# Designing a minibinder for a Fusobacterium DUF4303 protein

The target was a DUF4303 domain-containing protein from Fusobacterium.

Target sequence: MEKEFNKNLYKEEIINLIKSSIEKLKREYPNYEVLTMSITSDFSSGISAIHFDSENFSKNYLQKEKEKYKYYLEKNDVEKAEIYKPTDEIRITNPADFELAFYIEISHNSFSLEDFEEEENYEGYTLLKEVLKENYDYIIKELKVNSNFELTYNDEEDWYNSIN

Starting binder: DAYRQVLRLYDLFLEAASSTDPDEYRYLIDIMIALVKELLADVEDRKERFLLRQILKLLRKLRRSKDREENPWRQNRLEIYIRRALRIADEE

Predicted complex (target, then binder):
């Protein structure tokens, strides 16, 4: 494994991950209408993953959270209620909560884990954003997308950053 | 018990967030980092592992000198992530 960040190889790995995820989704769920497609890249673990969510799943998930919040308030269990307290979000934003979370994963060959275990890779997340912008038209052409479709990625601080 | 350990993590976070002593703050962050590393060694669930790694990254940045004053948003983000981890552990 290389000790340096191979930007060209990283870009190829992300592009191949995108194409593989779309091909797999079309094969396994041909009528899936995507509300959110998220790419997470974790340079400290060397793993990137693609996650898909649908509008119906997202709405039901948020409604269940509201119902759990009310349930614990009625039981006077303030500690548990706080865990489920609704936010202003109108869709699931944490990719790990998506209907098809971690749908496909890769281990990167473009960098060494040692290089980024305790160092931020802002350059890597800039490149991730760039790759997603360059492939946005391909993605929406190949997927059946919801009218509120969002393509998202993580960085070092946020797990939900929209392309557009 | 994963829920109890994540709840302990949240209690440490609240104590750190209320601290005005930089040495105490750093000490509490170090304890939180050790606890997250312990959790990562035992947890197999991909959702929990993803979240714990993000928490660890935020903690390491918060440990750095002056980060608290220069990046006040980072503490708020850490709290959001820890509460999400509590929810996941509660659902087990």
């Amino acid at each position: 494994m290389e000790k340096e960040f191979n930007k060209n190889l990283y870009k190829e790995e992300i592009i191949n991950l995108i194409k593989s995820s779309i091909e797999k989704l079309k094969r396994e769920y041909p009528n899936y209408e995507v509300l959110t497609m998220s790419i997470t890249s974790d340079f400290s673990s060397g793993i990137s993953a693609i996650h898909f969510d649908s509008e119906n799943f997202s709405k039901n998930y948020l409604q269940k959270e509201k119902e759990k919040y009310k349930y614990y308030l009625e039981k006077n269990d303030v500690e548990k209620a706080e865990i489920y307290k609704p936010t202003d979000e109108i869709r699931i934003t944490n990719p790990a909560d998506f209907e098809l979370a971690f749908y496909i994963e890769i281990s990167h060959n473009s960098f060494s884990l040692e290089d980024f275990e305790e160092e931020e890779n802002y350059e890597g997340y800039t490149l991730l954003k760039e790759v997603l912008k360059e492939n946005y038209d391909y993605i929406i052409k190949e997927l059946k997308v919801n009218s509120n479709f969002e393509l998202t990625y993580n960085d070092e601080e946020d797990w939900y950053n929209s392309i557009n | 018990d994963a829920y109890r350990q994540v709840l302990r993590l949240y209690d440490l976070f609240l104590e750190a967030a209320s601290s005005t002593d930089p040495d105490e703050y750093r000490y509490l962050i170090d304890i939180m980092i050790a606890l997250v590393k312990e959790l990562l060694a035992d947890v197999e669930d991909r959702k929990e592992r993803f979240l714990l790694r993000q928490i660890l990254k935020l903690l390491r940045k918060l440990r750095r000198s002056k980060d608290r004053e220069e990046n006040p948003w980072r503490q708020n983000r850490l709290e959001i992530y820890i509460r999400r981890a509590l929810r996941i552990a509660d659902e087990e």

All structures and binding outcomes described here were predicted by computation, and none came from an experiment.

## Helix 3 and its neighbours

According to the model, F50L likely diminished binding. Phe50, in the binder's helix 3, had rested against the target's Thr40, Phe102 and Trp159. Leucine kept Thr40 and Phe102 but no longer reached Trp159, suggesting that a smaller hydrophobic side chain could not span this surface. The starting binder remained the working design.

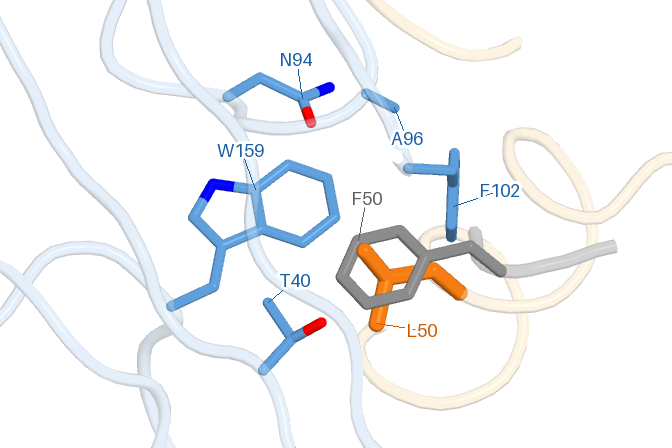
F50L beside target Thr40, Phe102 and Trp159, with the old side chain gray, the new one orange and target residues blue. These views use one predicted model apiece and draw its polar contacts as dashes; some don't hold up in repeat predictions, and the text doesn't count them.

The mutant bearing K57D/R74Y underperformed the working design in the prediction and was set aside. Binder Lys57 in helix 3 and Arg74 in helix 4 had formed salt bridges with target Asp42 and Glu157, respectively. Asp57 only grazed the target's Ser44, and Tyr74 found no lasting partner. Removing positive charge from this acidic surface probably hurt, though either replacement could have been responsible.

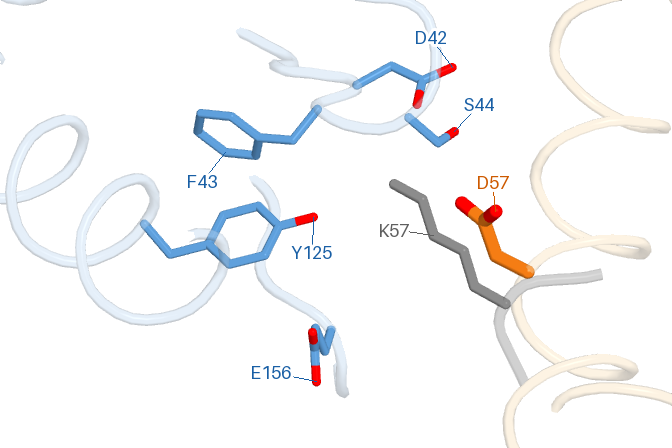
K57D near target Asp42, Ser44 and Glu156.

Following K47R/R53S, the modelled complex was more stable. Both positions lay in the binder's helix 3. Arg47 leaned on target Ala96 just as lysine had, while Ser53 exchanged arginine's salt bridge with target Asp42 for a hydrogen bond. These modest changes did not clearly explain the gain, and neither replacement could be credited alone. This mutant became the working design.

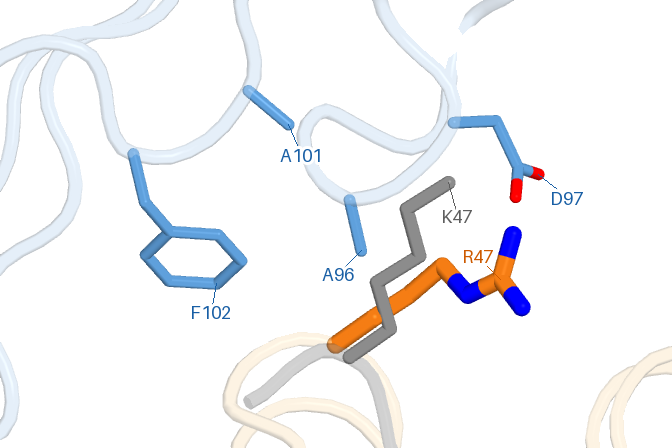
K47R near target Ala96, Asp97 and Phe102.

## The acidic loop and the surface around Trp159

Introducing R77F/E91A into the binder's helix 4 sharply decreased its predicted affinity, and the pair was discarded. Arg77 had made a salt bridge with target Asp158 and a hydrogen bond to the backbone of Glu157. Phenylalanine still lay against Asp158 but could make neither polar interaction. Binder Glu91 had only brushed target Lys68 and Tyr84, so although alanine lost even that, position 77 was the likelier cause.

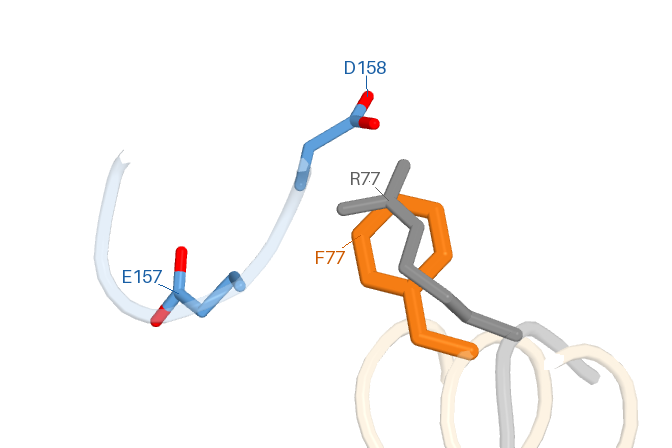
R77F beside target Glu157 and Asp158.

The model indicated that F50N likely weakened binding severely. In the working design, binder Phe50 covered the target's Thr40, Pro95, Phe102 and Trp159. With asparagine there, the binder could not be placed on the target with confidence, so no new contacts could be described. A small polar amide was presumably a poor match for this largely hydrophobic patch, and phenylalanine stayed.

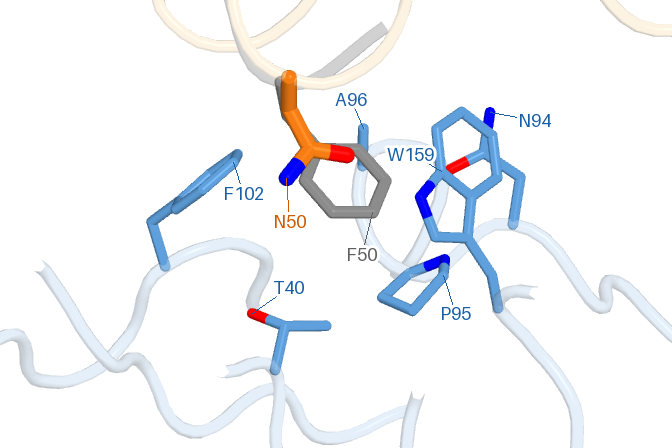
F50N with target Thr40, Pro95, Phe102 and Trp159.

The binder carrying K61Y/R84V was predicted to do worse than the working design, which was retained. Lys61, in helix 3, had paired with target Glu120 and lain along Glu156 and Glu157, whereas tyrosine scarcely reached Glu157. In the binder's helix 4, Val84 preserved arginine's contact with target Trp159 but gave up its salt bridges to Glu65 and Asp97. Lost charge pairing at either site could have accounted for the decline.

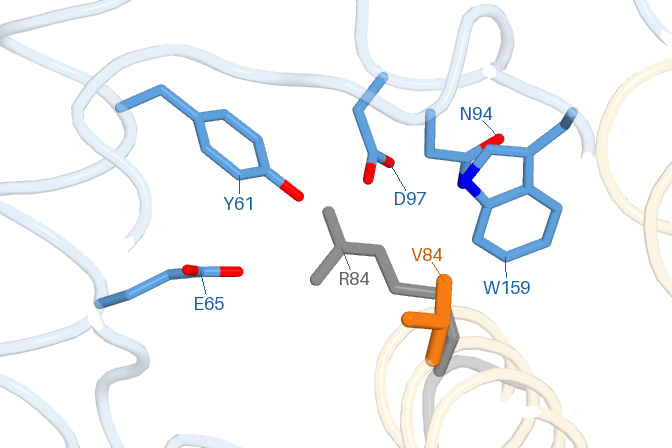
R84V near target Glu65, Asp97 and Trp159.

After K61R/R77Y, the computed complex was much less stable, and neither replacement was kept. Binder Arg61 maintained the salt bridge to target Glu120 but left Glu156 and Glu157. Binder Tyr77 hardly met Glu157 or Asp158, both of which arginine had engaged. A second aromatic residue at position 77 had thus accompanied a large loss, pointing to a need for arginine, although neither was tested alone.

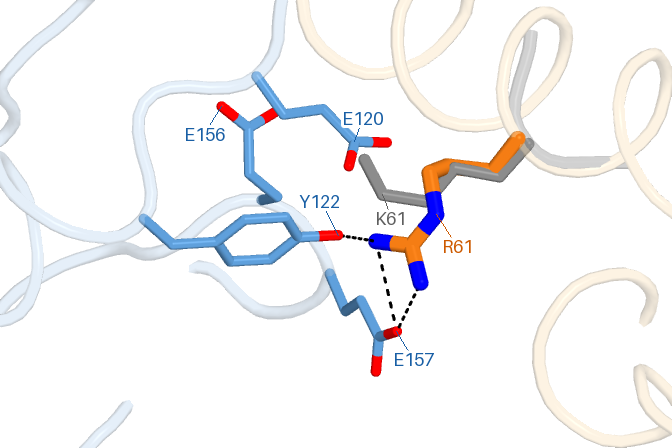
K61R near target Glu120, Glu156 and Glu157.

Placing F50H in the binder greatly lowered its expected affinity, so the mutant was dropped. Histidine retained the target's Thr40 and Phe102 but lost phenylalanine's contacts with Pro95 and Trp159. Binder Tyr81 also lost its hydrogen bond to the Trp159 backbone. An aromatic ring was apparently not enough when it was smaller and more polar.

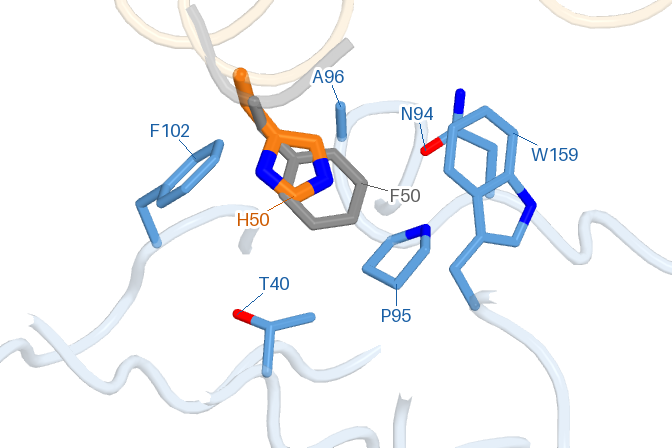
F50H beside target Thr40, Pro95, Phe102 and Trp159.

By the model's account, R83G/R84N likely caused a large drop in binding. These adjacent arginines in the binder's helix 4 had formed salt bridges, Arg83 with target Glu82 and Arg84 with Glu65 and Asp97. Gly83 only skimmed target Ile83, and Asn84 kept just the Trp159 contact. Besides removing charge, glycine may have loosened the helix, but these effects could not be separated. Both arginines were retained.

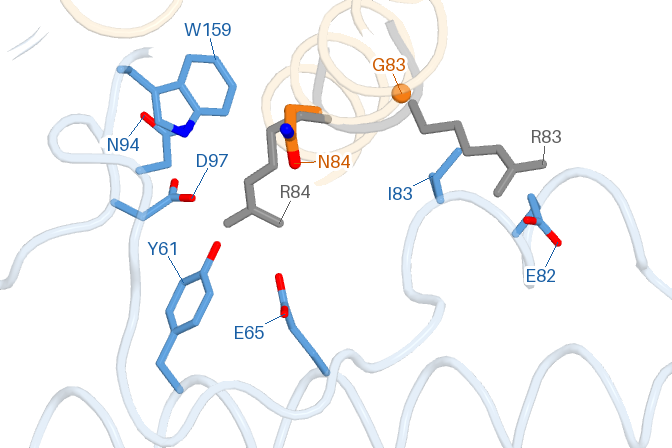
R83G/R84N near target Glu65, Glu82, Asp97 and Trp159.

The F50L/D90E mutant fell short of the working design in the calculation and was not adopted. Binder Leu50 touched target Thr40, Ala96 and Phe102 but missed Pro95 and Trp159. In helix 4, Glu90 preserved aspartate's salt bridge to target Lys80 and hydrogen bond to Tyr84. Since F50L alone had already hurt the starting binder, it was the more plausible cause.

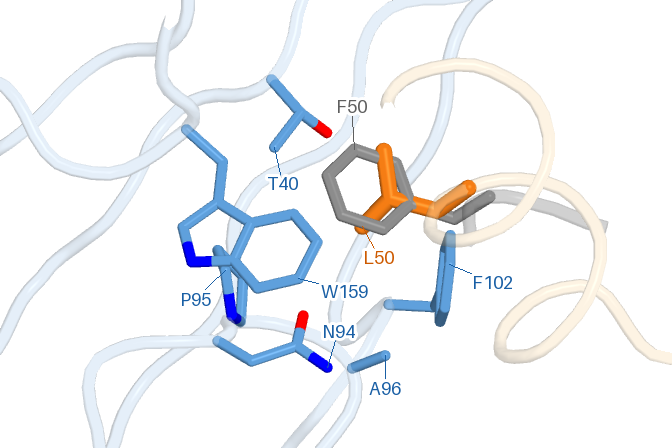
F50L near target Thr40, Ala96, Phe102 and Trp159.

Following L51Q, the predicted complex was about equally stable, and the working design was unchanged. Leu51, in the binder's helix 3, had pressed against target Trp159. Glutamine held that contact and added a hydrogen bond to target Asn94. The new bond may merely have offset the cost of taking a polar group out of water, yet this position tolerated polarity better than its neighbour did.

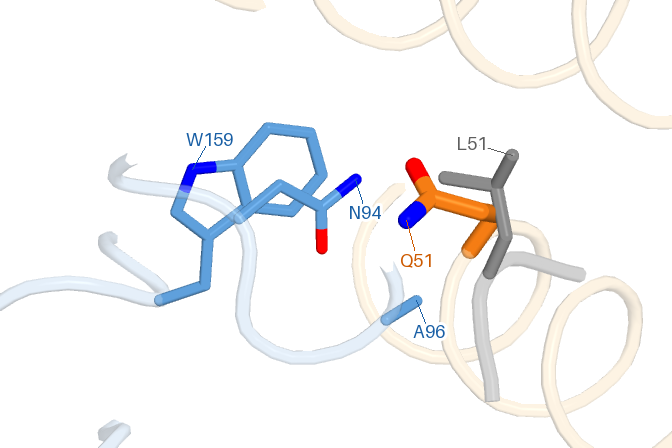
L51Q beside target Asn94 and Trp159.

## Helix 4 against the target's Ile83 and Tyr84

Introducing R87Q increased the binder's predicted affinity. Arg87 had lain against target Ile83 and Tyr84 and formed a salt bridge with Glu65. Glutamine stayed on Ile83 and Tyr84 and gained a hydrogen bond to the Ile83 backbone, while binder Gln54 picked up one to target Asn154. Both Gln87 and binder Arg84 were left without a bridge to Glu65, suggesting that a well-placed neutral amide was worth more here than that charge pairing. R87Q joined K47R/R53S in the working design.

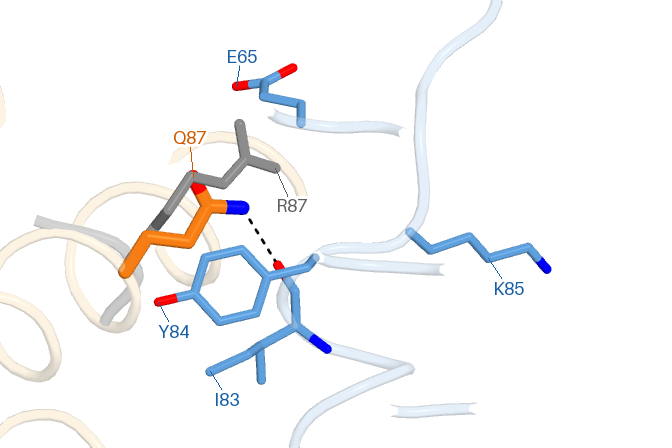
R87Q near target Glu65, Ile83 and Tyr84.

## Around the target's Ala96 and Trp159

The model suggested that R47Y likely diminished binding greatly, and arginine was kept. Binder Arg47 had simply rested on target Ala96. Tyrosine did so too, while also lying against Asp97 and forming hydrogen bonds to Asn94 and Asp97. The richer contacts did not explain the loss. One possibility was that this spot beside an aspartate preferred a flexible, positive side chain.

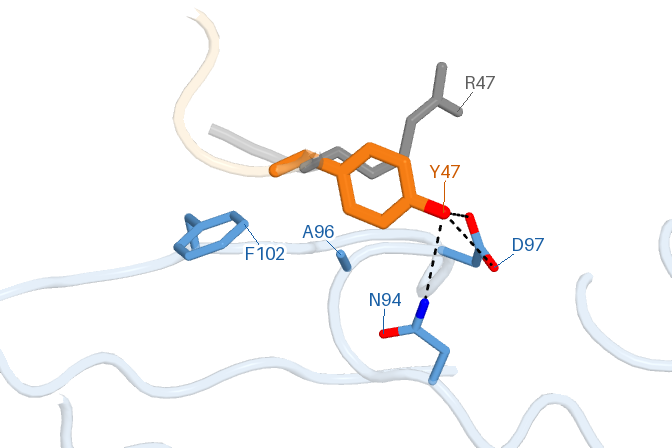
R47Y near target Asn94, Ala96 and Asp97.

The binder bearing Y81A was predicted to underperform the working design and went no further. Tyr81, in helix 4, had sat against target Trp159 and formed a hydrogen bond to its backbone. Alanine still touched the tryptophan but could not supply that bond, and binder Leu51 lost its own contact with Trp159. Tyrosine's bulk and hydroxyl probably both helped seat the binder there.

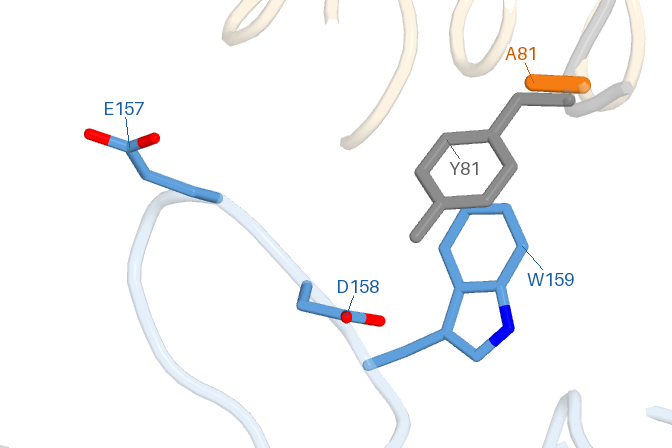
Y81A beside target Glu157, Asp158 and Trp159.

With L51I, the modelled complex became more stable, and the replacement was carried forward. Isoleucine contacted target Trp159, as leucine had. The differences appeared nearby: binder Phe50 gained target Ala96, binder Gln54 settled against Trp159, and binder Tyr81 formed a hydrogen bond to target Asp158. Isoleucine's branching close to the backbone may have let these neighbours fit more closely.

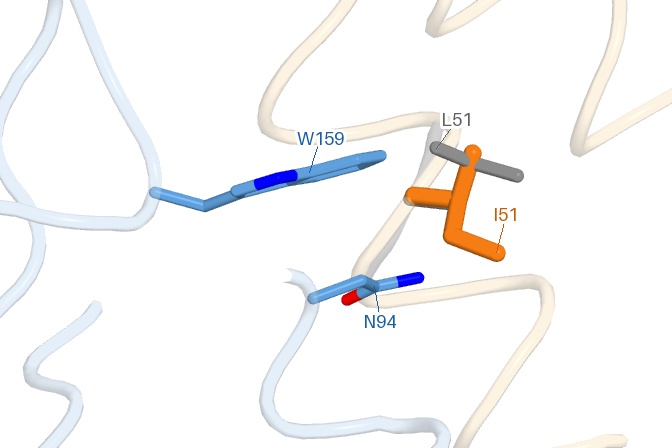
L51I beside target Asn94 and Trp159.

## The interface as a whole

The best design carried K47R/L51I/R53S/R87Q. It was predicted to bind far better than the starting binder, and its interface was modelled with confidence.

Final binder: DAYRQVLRLYDLFLEAASSTDPDEYRYLIDIMIALVKELLADVEDRRERFILSQILKLLRKLRRSKDREENPWRQNRLEIYIRRALQIADEE

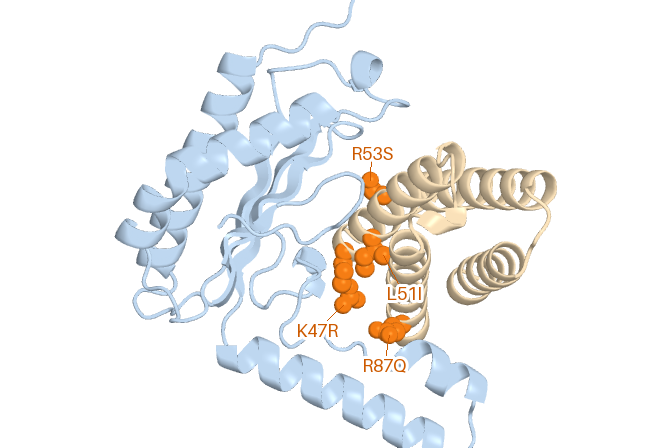
The whole final complex, with the target pale blue, the binder pale orange and side chains that differ from the start as orange spheres.

The predictions favored a hydrophobic cluster around the target's Trp159. Binder position 50 needed a large nonpolar ring, since leucine was worse than phenylalanine and the polar histidine and asparagine were far worse. Position 51 did best with isoleucine, and position 81 preferred tyrosine, which offered both packing and hydrogen bonds, to alanine.

Around that cluster, the predictions favored positive side chains facing the target's acidic residues: binder Lys57 at Asp42, Lys61 and Arg74 at Glu157, Arg77 at Asp158, Arg83 at Glu82 and Arg84 at Asp97. This evidence came from paired replacements, so individual contributions remained uncertain. Charge was not required everywhere, as serine was accommodated at binder position 53 and glutamine beat arginine at 87, where it reached the target's Ile83 backbone. Binder Asp90 paired with target Lys80 at the edge.

The changes the predictions disfavored were smaller or polar residues at binder position 50, tyrosine at 47, alanine at 81, and mutants that put an aromatic ring at 77 or stripped positive charge from the acidic contacts in pairs.